Scientist: The target is an L,D-transpeptidase from the Terrabacteria group: MPAISVLCPSLRSLSPPPIAQQIGTLKNSQRRWIEINLSTQRLIAWQGKQPVYAVVISSGKAKTPTRSGLFEIHKKRRLDRMRGEDYDIPNVPFAMYYDGGYAIHGVYWHRQFGTPVSHGCINLALDHARWLYNWAGIGTPIAIHP

The starting minibinder is: GENNEVEVKNEEDLIEQLKKLKPGDSKVFIYMIAYLEQKEKFTEEAKEEIRALIRDRMKAIPGVFLEYFMEVLAR

The two are predicted to dock like this:
Amino acid sequence: MPAISVLCPSLRSLSPPPIAQQIGTLKNSQRRWIEINLSTQRLIAWQGKQPVYAVVISSGKAKTPTRSGLFEIHKKRRLDRMRGEDYDIPNVPFAMYYDGGYAIHGVYWHRQFGTPVSHGCINLALDHARWLYNWAGIGTPIAIHP
Amino acid sequence: GENNEVEVKNEEDLIEQLKKLKPGDSKVFIYMIAYLEQKEKFTEEAKEEIRALIRDRMKAIPGVFLEYFMEVLAR
């Protein structure tokens, strides 16, 4: 039987694969991973191809957009102070950092889920942030796309 | 922070720890996290008391969207 699907990946091997291919790889695995759809403002927690949790989020506003790409959780804090040029928020709950100072985290200061209002982080309602924090570990992939 | 973790043995211990806090003391966030992690083990009576204690401490903290926050804790 010919291997028609793998004829020549020449030009694509010179750059990162499209996010859709990276998602396909994750779905074909047994890994826990997180998908964030910026256009729908939805987060899905996956085990391979099995969705296990889905929530409405708030991502970065147009002036401070959330970066798309494939990331990994590299640091977790049950409570942390988050500072930037325009903000200083003490006691941010359930912070899961994935891109320098950018994190998925809980919020107690707004309820505008479904609307991009943050400075670039992914905001979750507190109970959803707790669930995700306890489910996801260091090294959990996060795929973020429009 | 320096106080991100605290051991809470049961609902009575959590109630006792919350009662020691003055309104506005940010340590209430540590105990709120402990409540969320353990509440499935608590009686409904204890949950009501703990939420009331958390509310009373939180209302003096600026920037808390209190009524929404308390709704989430009650879920």

Every structure and binding outcome here is computed rather than measured.

In which direction does binding move with the binder substitutions G1M, I30V and F65E?

Colleague: Sharply upward in the prediction, so this variant becomes the incumbent. The binder's loop residue 65 keeps its backbone hydrogen bond to target Tyr108 and its contact with Trp109, but now lies against His110 instead of Arg111. Binder Val30 only grazes target Leu79, and Met1 has no steady partner. No single substitution can take the credit.

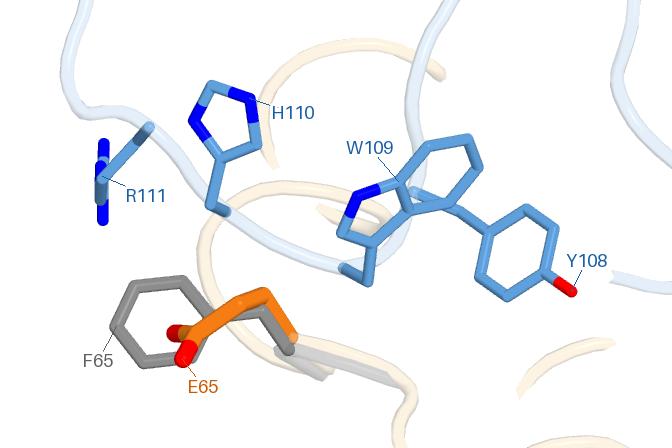
F65E beside target Tyr108, Trp109, His110 and Arg111, with the old side chain gray, the new one orange and target residues blue. Here and below, any dashes link polar atoms that lie close in one sampled model; a bond that most other predictions lack is treated as absent in the text.

Scientist: What impact do F29K and I33Y have on binding strength?

Colleague: Predicted strength decreases greatly, and the binder cannot be placed reliably. In the incumbent's helix 2, Phe29 rests on target Leu79, Asn91 and Tyr108, and Ile33 on target Arg78, Leu79 and Phe94. Added charge or bulk may disrupt this largely nonpolar packing.

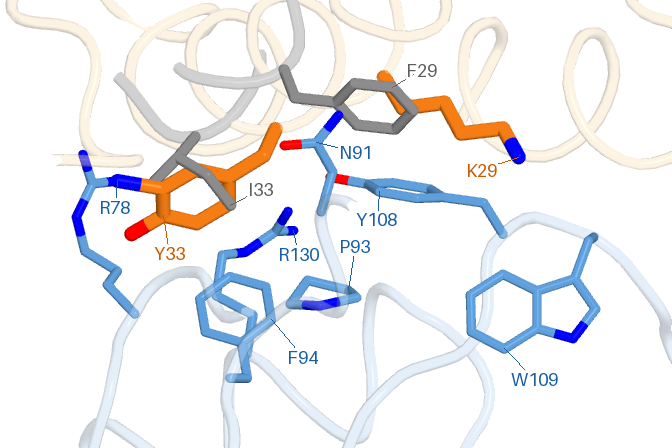
I33Y and F29K near target Arg78, Asn91, Phe94 and Tyr108.

Scientist: Verdict on L36V with F69K?

Colleague: Highly detrimental, as modelled, with no dependable complex. Binder Leu36 in helix 2 and Phe69 in helix 4 both meet target Leu126, and reach its Phe94 and Tyr108 respectively. Shortening one and charging the other plausibly spoils their cover of this hydrophobic patch.

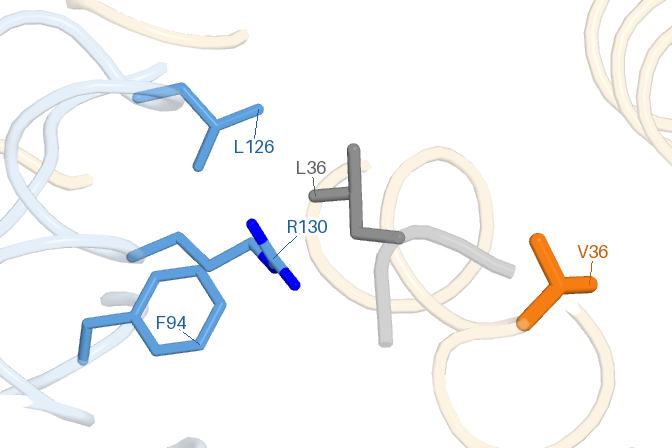
L36V laid onto the earlier design's pose, with target Phe94, Leu126 and Arg130.

Scientist: What would you expect from V30G and E65N?

Colleague: Expect stronger binding, probably, and both carry forward. Binder Asn65 keeps the backbone bond to target Tyr108 and the packing against Trp109, while target His110 now meets binder Tyr68 instead. Binder Gly30 remains marginal, and Asn4 moves its hydrogen bond from target Leu79 to Asn91. The gain may reflect a small resettling of the interface.

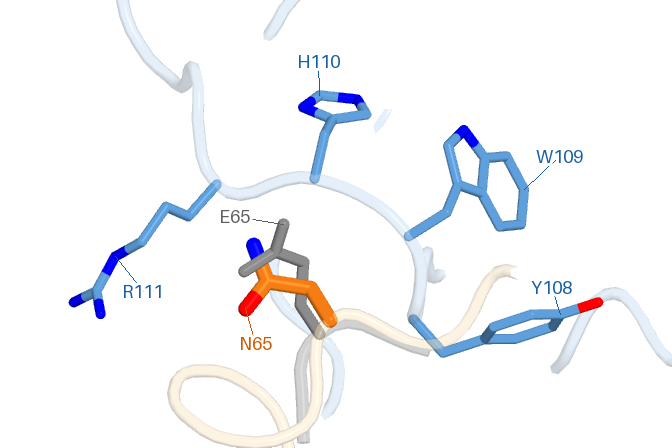
E65N with target Tyr108, Trp109, His110 and Arg111.

Scientist: Is binding lost or gained with R75Q?

Colleague: Predicted binding declines steeply. The binder's terminal Arg75 forms a salt bridge with target Asp127, which neutral glutamine hardly reaches. Other contacts go too, including binder Tyr68's hydrogen bond to the backbone of target Val107. As this substitution stands alone, it suggests that the charge pair anchors this end of the binder.

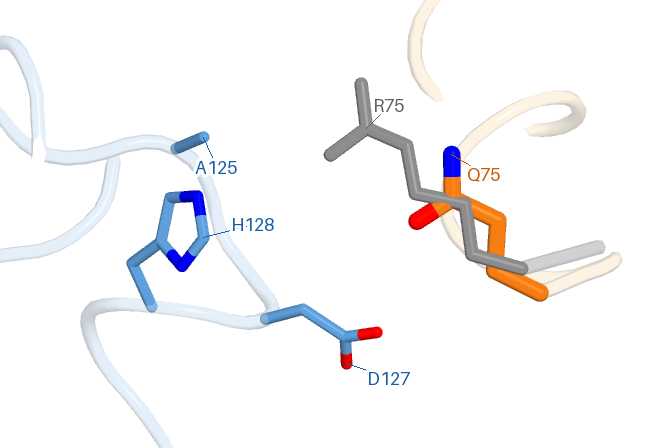
R75Q near target Ala125, Asp127 and His128.

Scientist: Which way does binding go with G30M, I33L and R75Y?

Colleague: Far downward in the model, which finds no convincing bound arrangement. Tyrosine cannot form the salt bridge to target Asp127, leucine changes the shape facing target Leu79 and Phe94, and methionine adds bulk nearby. Losing binder Arg75 might suffice, but the effects are not separated.

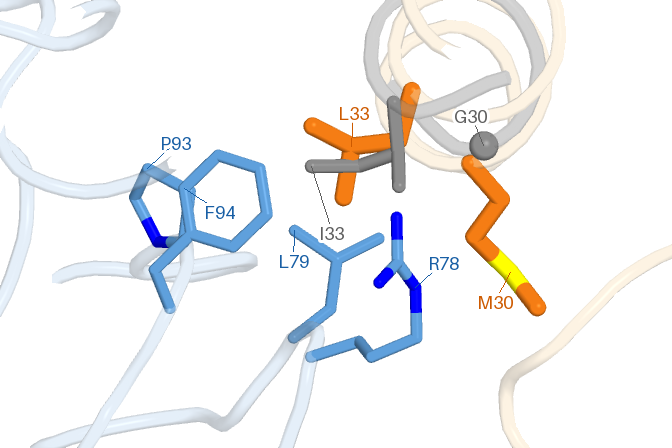
I33L and G30M beside target Arg78, Leu79, Pro93 and Phe94.

Scientist: How do M1Y and I33D affect binding strength?

Colleague: Computed strength falls greatly, and the binder's placement becomes uncertain. Its Met1 has no lasting contact to lose, whereas Ile33 sits against target Leu79 and Phe94. Aspartate is the likelier cause, since stripping water from a charge beside nonpolar groups is costly.

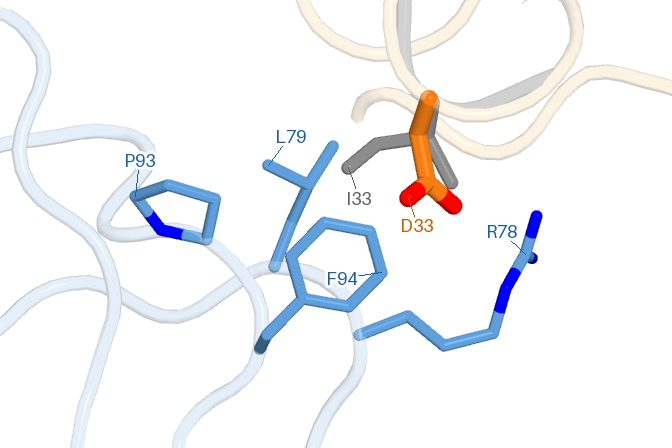
I33D laid onto the earlier design's pose, with target Arg78, Leu79 and Phe94.

Scientist: Your verdict on S26A?

Colleague: Strongly detrimental, by prediction. Binder residue 26, in helix 2, only brushes target Asn91 with or without its hydroxyl, so local contacts do not explain this. Farther away, binder Tyr68 loses its hydrogen bonds to the backbone of target Val107 and Leu126, which may matter more.

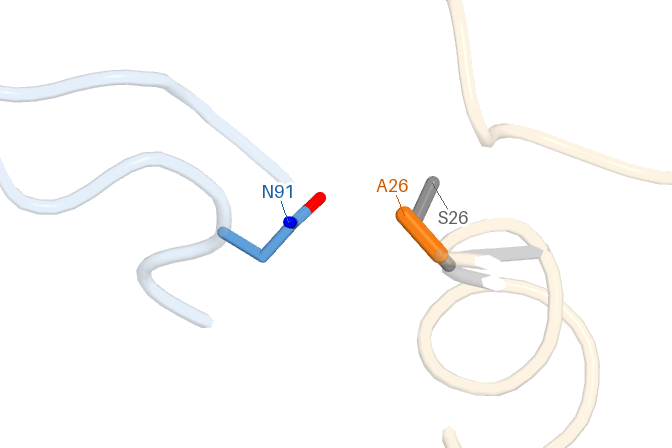
S26A next to target Asn91.

Scientist: What should I expect with N65P?

Colleague: Expect much weaker binding, with no trustworthy placement. Binder Asn65 pairs backbone to backbone with target Tyr108, as phenylalanine and glutamate also do here. Proline lacks an amide hydrogen and restricts the loop's shape, either of which could prevent that pairing.

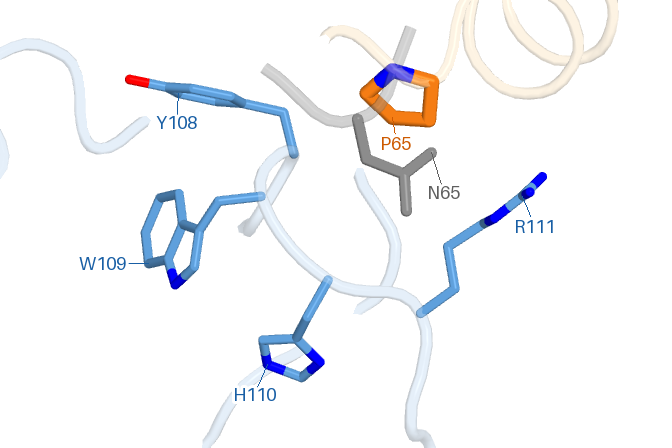
N65P with target Tyr108, Trp109, His110 and Arg111.

Scientist: Is binding lost or gained with V64I and L73F?

Colleague: Much is lost in the prediction. Binder residue 64 still meets target Tyr108, and residue 73, in helix 4, still skims target Leu126. However, binder Asn65 loses its backbone bond to target Tyr108 and its contact with Trp109. The larger Ile64 may displace the loop, though Phe73 could contribute.

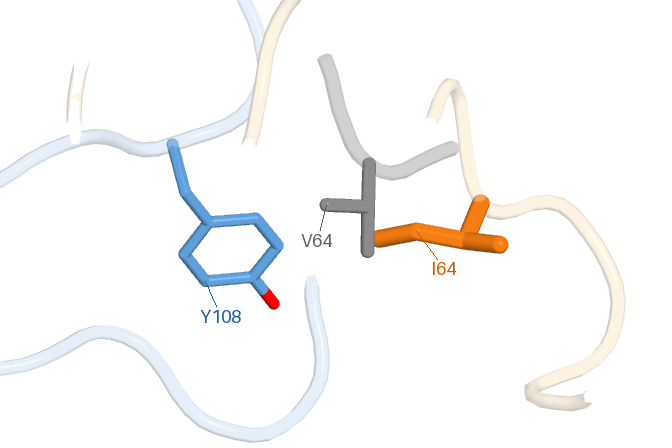
V64I beside target Tyr108.

Scientist: In which direction does I33V move binding?

Colleague: Upward: predicted binding improves, giving a new incumbent. Valine keeps isoleucine's branching near the backbone with one carbon fewer. It still contacts target Leu79 and Phe94 and adds Arg78, while binder Met32 shifts from target Leu126 to Pro93. The smaller side chain may let helix 2 sit more snugly.

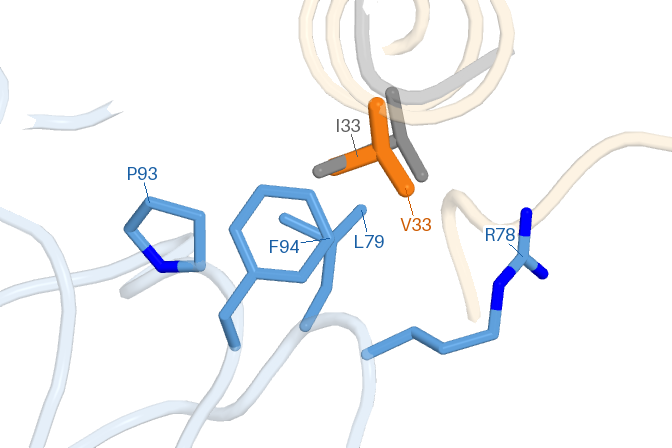
I33V among target Arg78, Leu79, Pro93 and Phe94.

Scientist: What is the impact of V33F with R75H?

Colleague: Modelled binding strength drops a long way, leaving no reliable complex. Phenylalanine may crowd the space valine fills between target Arg78, Leu79 and Phe94. Histidine, shorter than arginine and mostly neutral, is probably a poor partner for target Asp127. Either could be responsible.

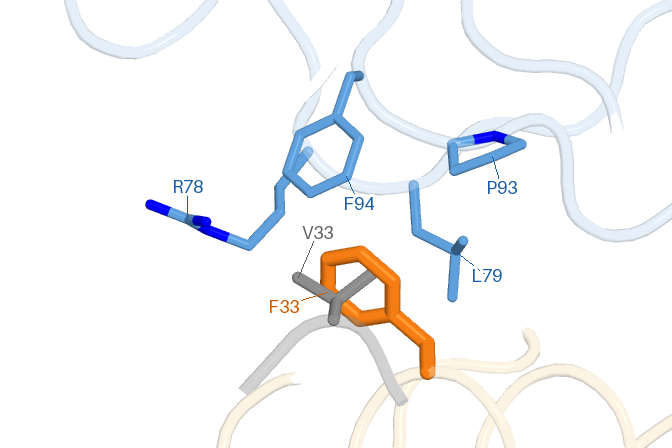
V33F among target Arg78, Leu79, Pro93 and Phe94.

Scientist: Verdict on F69V?

Colleague: Beneficial, as predicted, and it joins the incumbent. Binder Phe69 contacts target Leu126, whereas Val69 reaches target Tyr108 as well. Binder Met32 and Leu36 also regain contact with target Leu126. Removing the ring perhaps lets helices 2 and 4 close around that leucine.

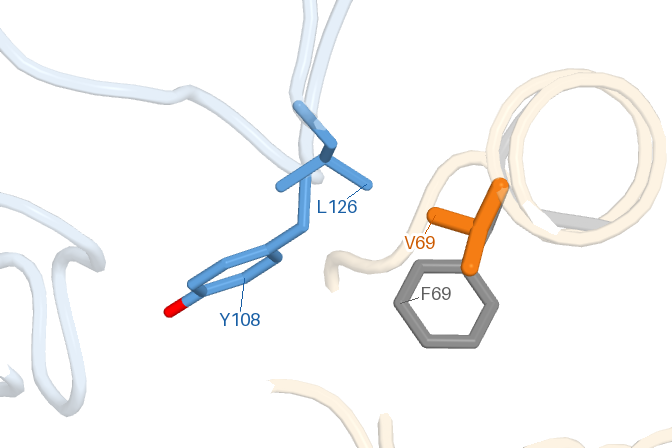
F69V with target Tyr108 and Leu126.

Scientist: What would you expect from V33Q and Y68S?

Colleague: Expect far weaker binding, with no well-defined complex. Binder Tyr68, in helix 4, hydrogen bonds to the backbone of target Val107 and Leu126 and also nestles against Tyr108, His110, Arg111 and Phe113. Serine keeps a hydroxyl but lacks the ring and its reach. Glutamine also makes binder position 33 polar, so both may contribute.

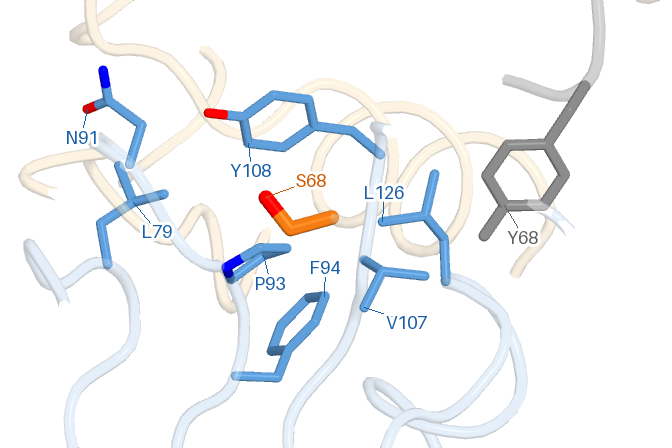
Y68S laid onto the earlier design's pose, with target residues including Val107, Tyr108 and Leu126.

Scientist: Is binding lost or gained with V33S, A34L and V69F?

Colleague: It declines heavily in the model, and no placement is convincing. Serine replaces the hydrophobic valine facing target Leu79 and Phe94, and leucine enlarges a position that scarcely meets target Arg78. V69F reverses a favorable substitution, but its share of the decline is unknown.

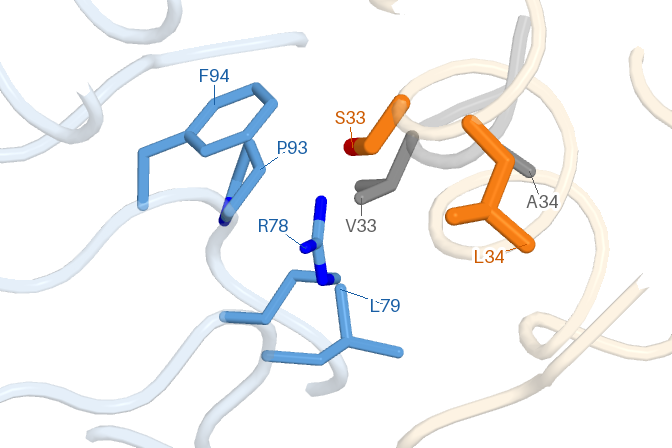
V33S and A34L near target Arg78, Leu79, Pro93 and Phe94.

Scientist: Which way do M32L and E71Q take binding?

Colleague: Predicted binding stays about level, so the incumbent stands. Binder Leu32 keeps methionine's contact with target Leu126 but not Pro93. In helix 4, binder Gln71 hydrogen bonds to target Arg111 in place of glutamate's salt bridge. These conservative substitutions seem tolerated, at least together.

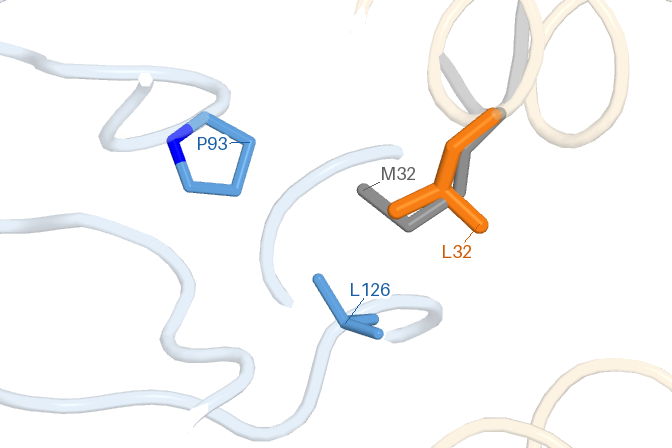
M32L with target Pro93 and Leu126.

Scientist: How do G30L, L36F and Y68L affect binding strength?

Colleague: Predicted strength decreases. Binder Leu30 now presses on target Leu79, and binder Phe36 adds contact with target Asp127 while losing a backbone hydrogen bond to Arg130. Binder Leu68 keeps target Tyr108, His110 and Arg111, but gives up Phe113 and both the packing and hydrogen bonds with Val107 and Leu126. Those losses may outweigh the added packing.

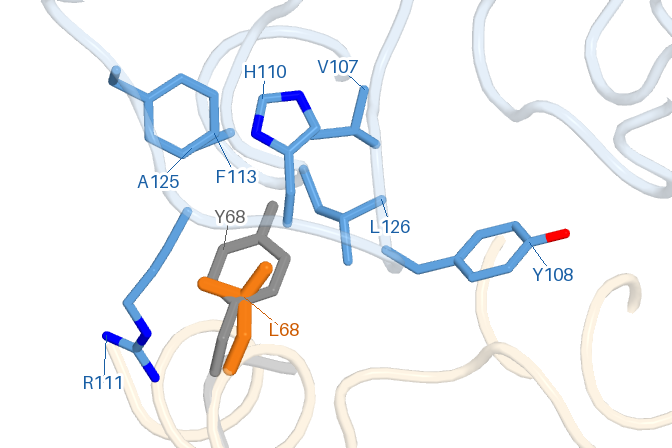
Y68L amid target Val107, Tyr108, His110, Arg111, Phe113 and Leu126.

Scientist: And the verdict on V6E with V33D?

Colleague: Very detrimental, as computed. The binder's loop residue 6 loses its faint contact with target Arg78. Binder Asp33 forms salt bridges with target Arg78 and Arg130 but leaves Leu79, while binder Met32 and Leu36 come off target Pro93 and Phe94 respectively. The new charge pairs apparently do not repay the lost nonpolar packing, though Glu6 may play a part.

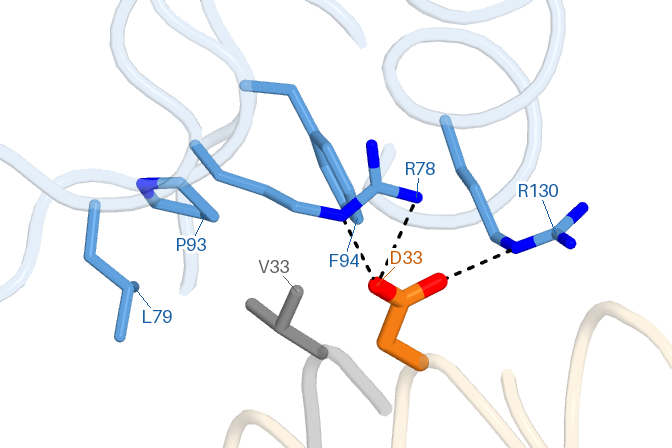
V33D with target Arg78, Leu79, Pro93, Phe94 and Arg130.

Scientist: What would you expect from M1G?

Colleague: Expect roughly unchanged binding, so Met1 stays. Methionine has no consistent partner and glycine merely brushes target Arg81, suggesting that the binder's first residue contributes little.

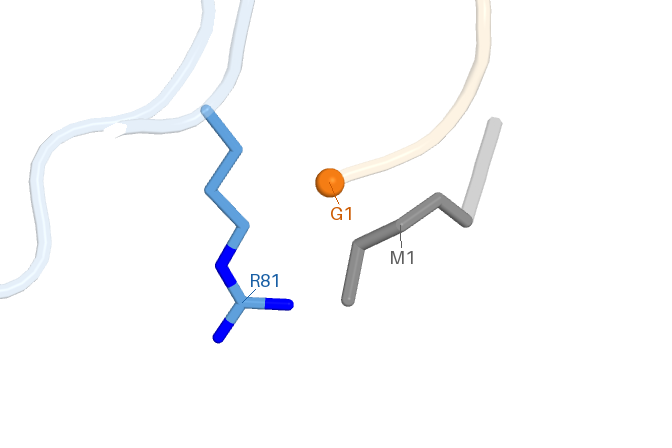
M1G near target Arg81, with the old binder laid onto the new pose.

Scientist: Which design ranks best overall?

Colleague: The one carrying G1M, I30G, I33V, F65N and F69V relative to the start. Its predicted binding is far better, and its interface is confidently modelled. The sequence is: MENNEVEVKNEEDLIEQLKKLKPGDSKVFGYMVAYLEQKEKFTEEAKEEIRALIRDRMKAIPGVNLEYVMEVLAR

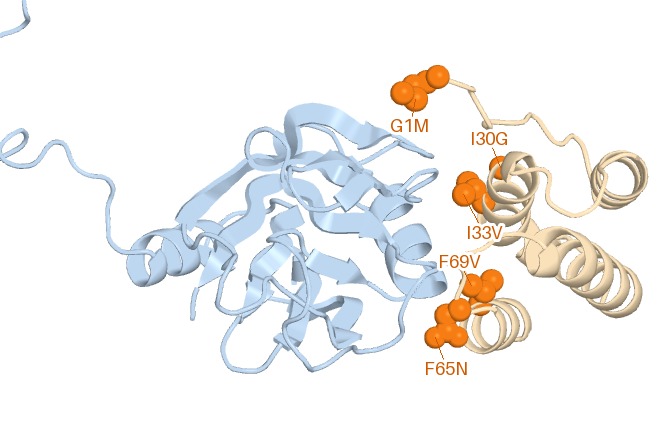
The whole final complex, with the target pale blue, the binder pale orange and side chains that differ from the start as orange spheres.

Scientist: What does this target want from a binder?

Colleague: The predictions favor closely fitted nonpolar packing over target Leu79, Phe94, Tyr108 and Leu126. The binder supplies it through Phe29, Met32, Leu36 and the valines at 33 and 69, each valine outranking a larger residue in a single substitution. They also favor a binder loop at 64 and 65 whose backbone can pair with target Tyr108, and an arginine at binder position 75 to meet target Asp127. Binder Tyr68 appears valuable for both its ring and its hydroxyl, although no variant changes it alone, and Ser26 is preferred to alanine for unclear reasons.

Binder position 1 looks permissive, and positions 32 and 71 accept conservative substitutions together. The predictions disfavor proline at 65 and loss of the positive charge at 75. With less certainty, since the substitutions come in combination, they also disfavor lysine at 29 or 69 and polar, charged or aromatic side chains at 33, even where new salt bridges can form.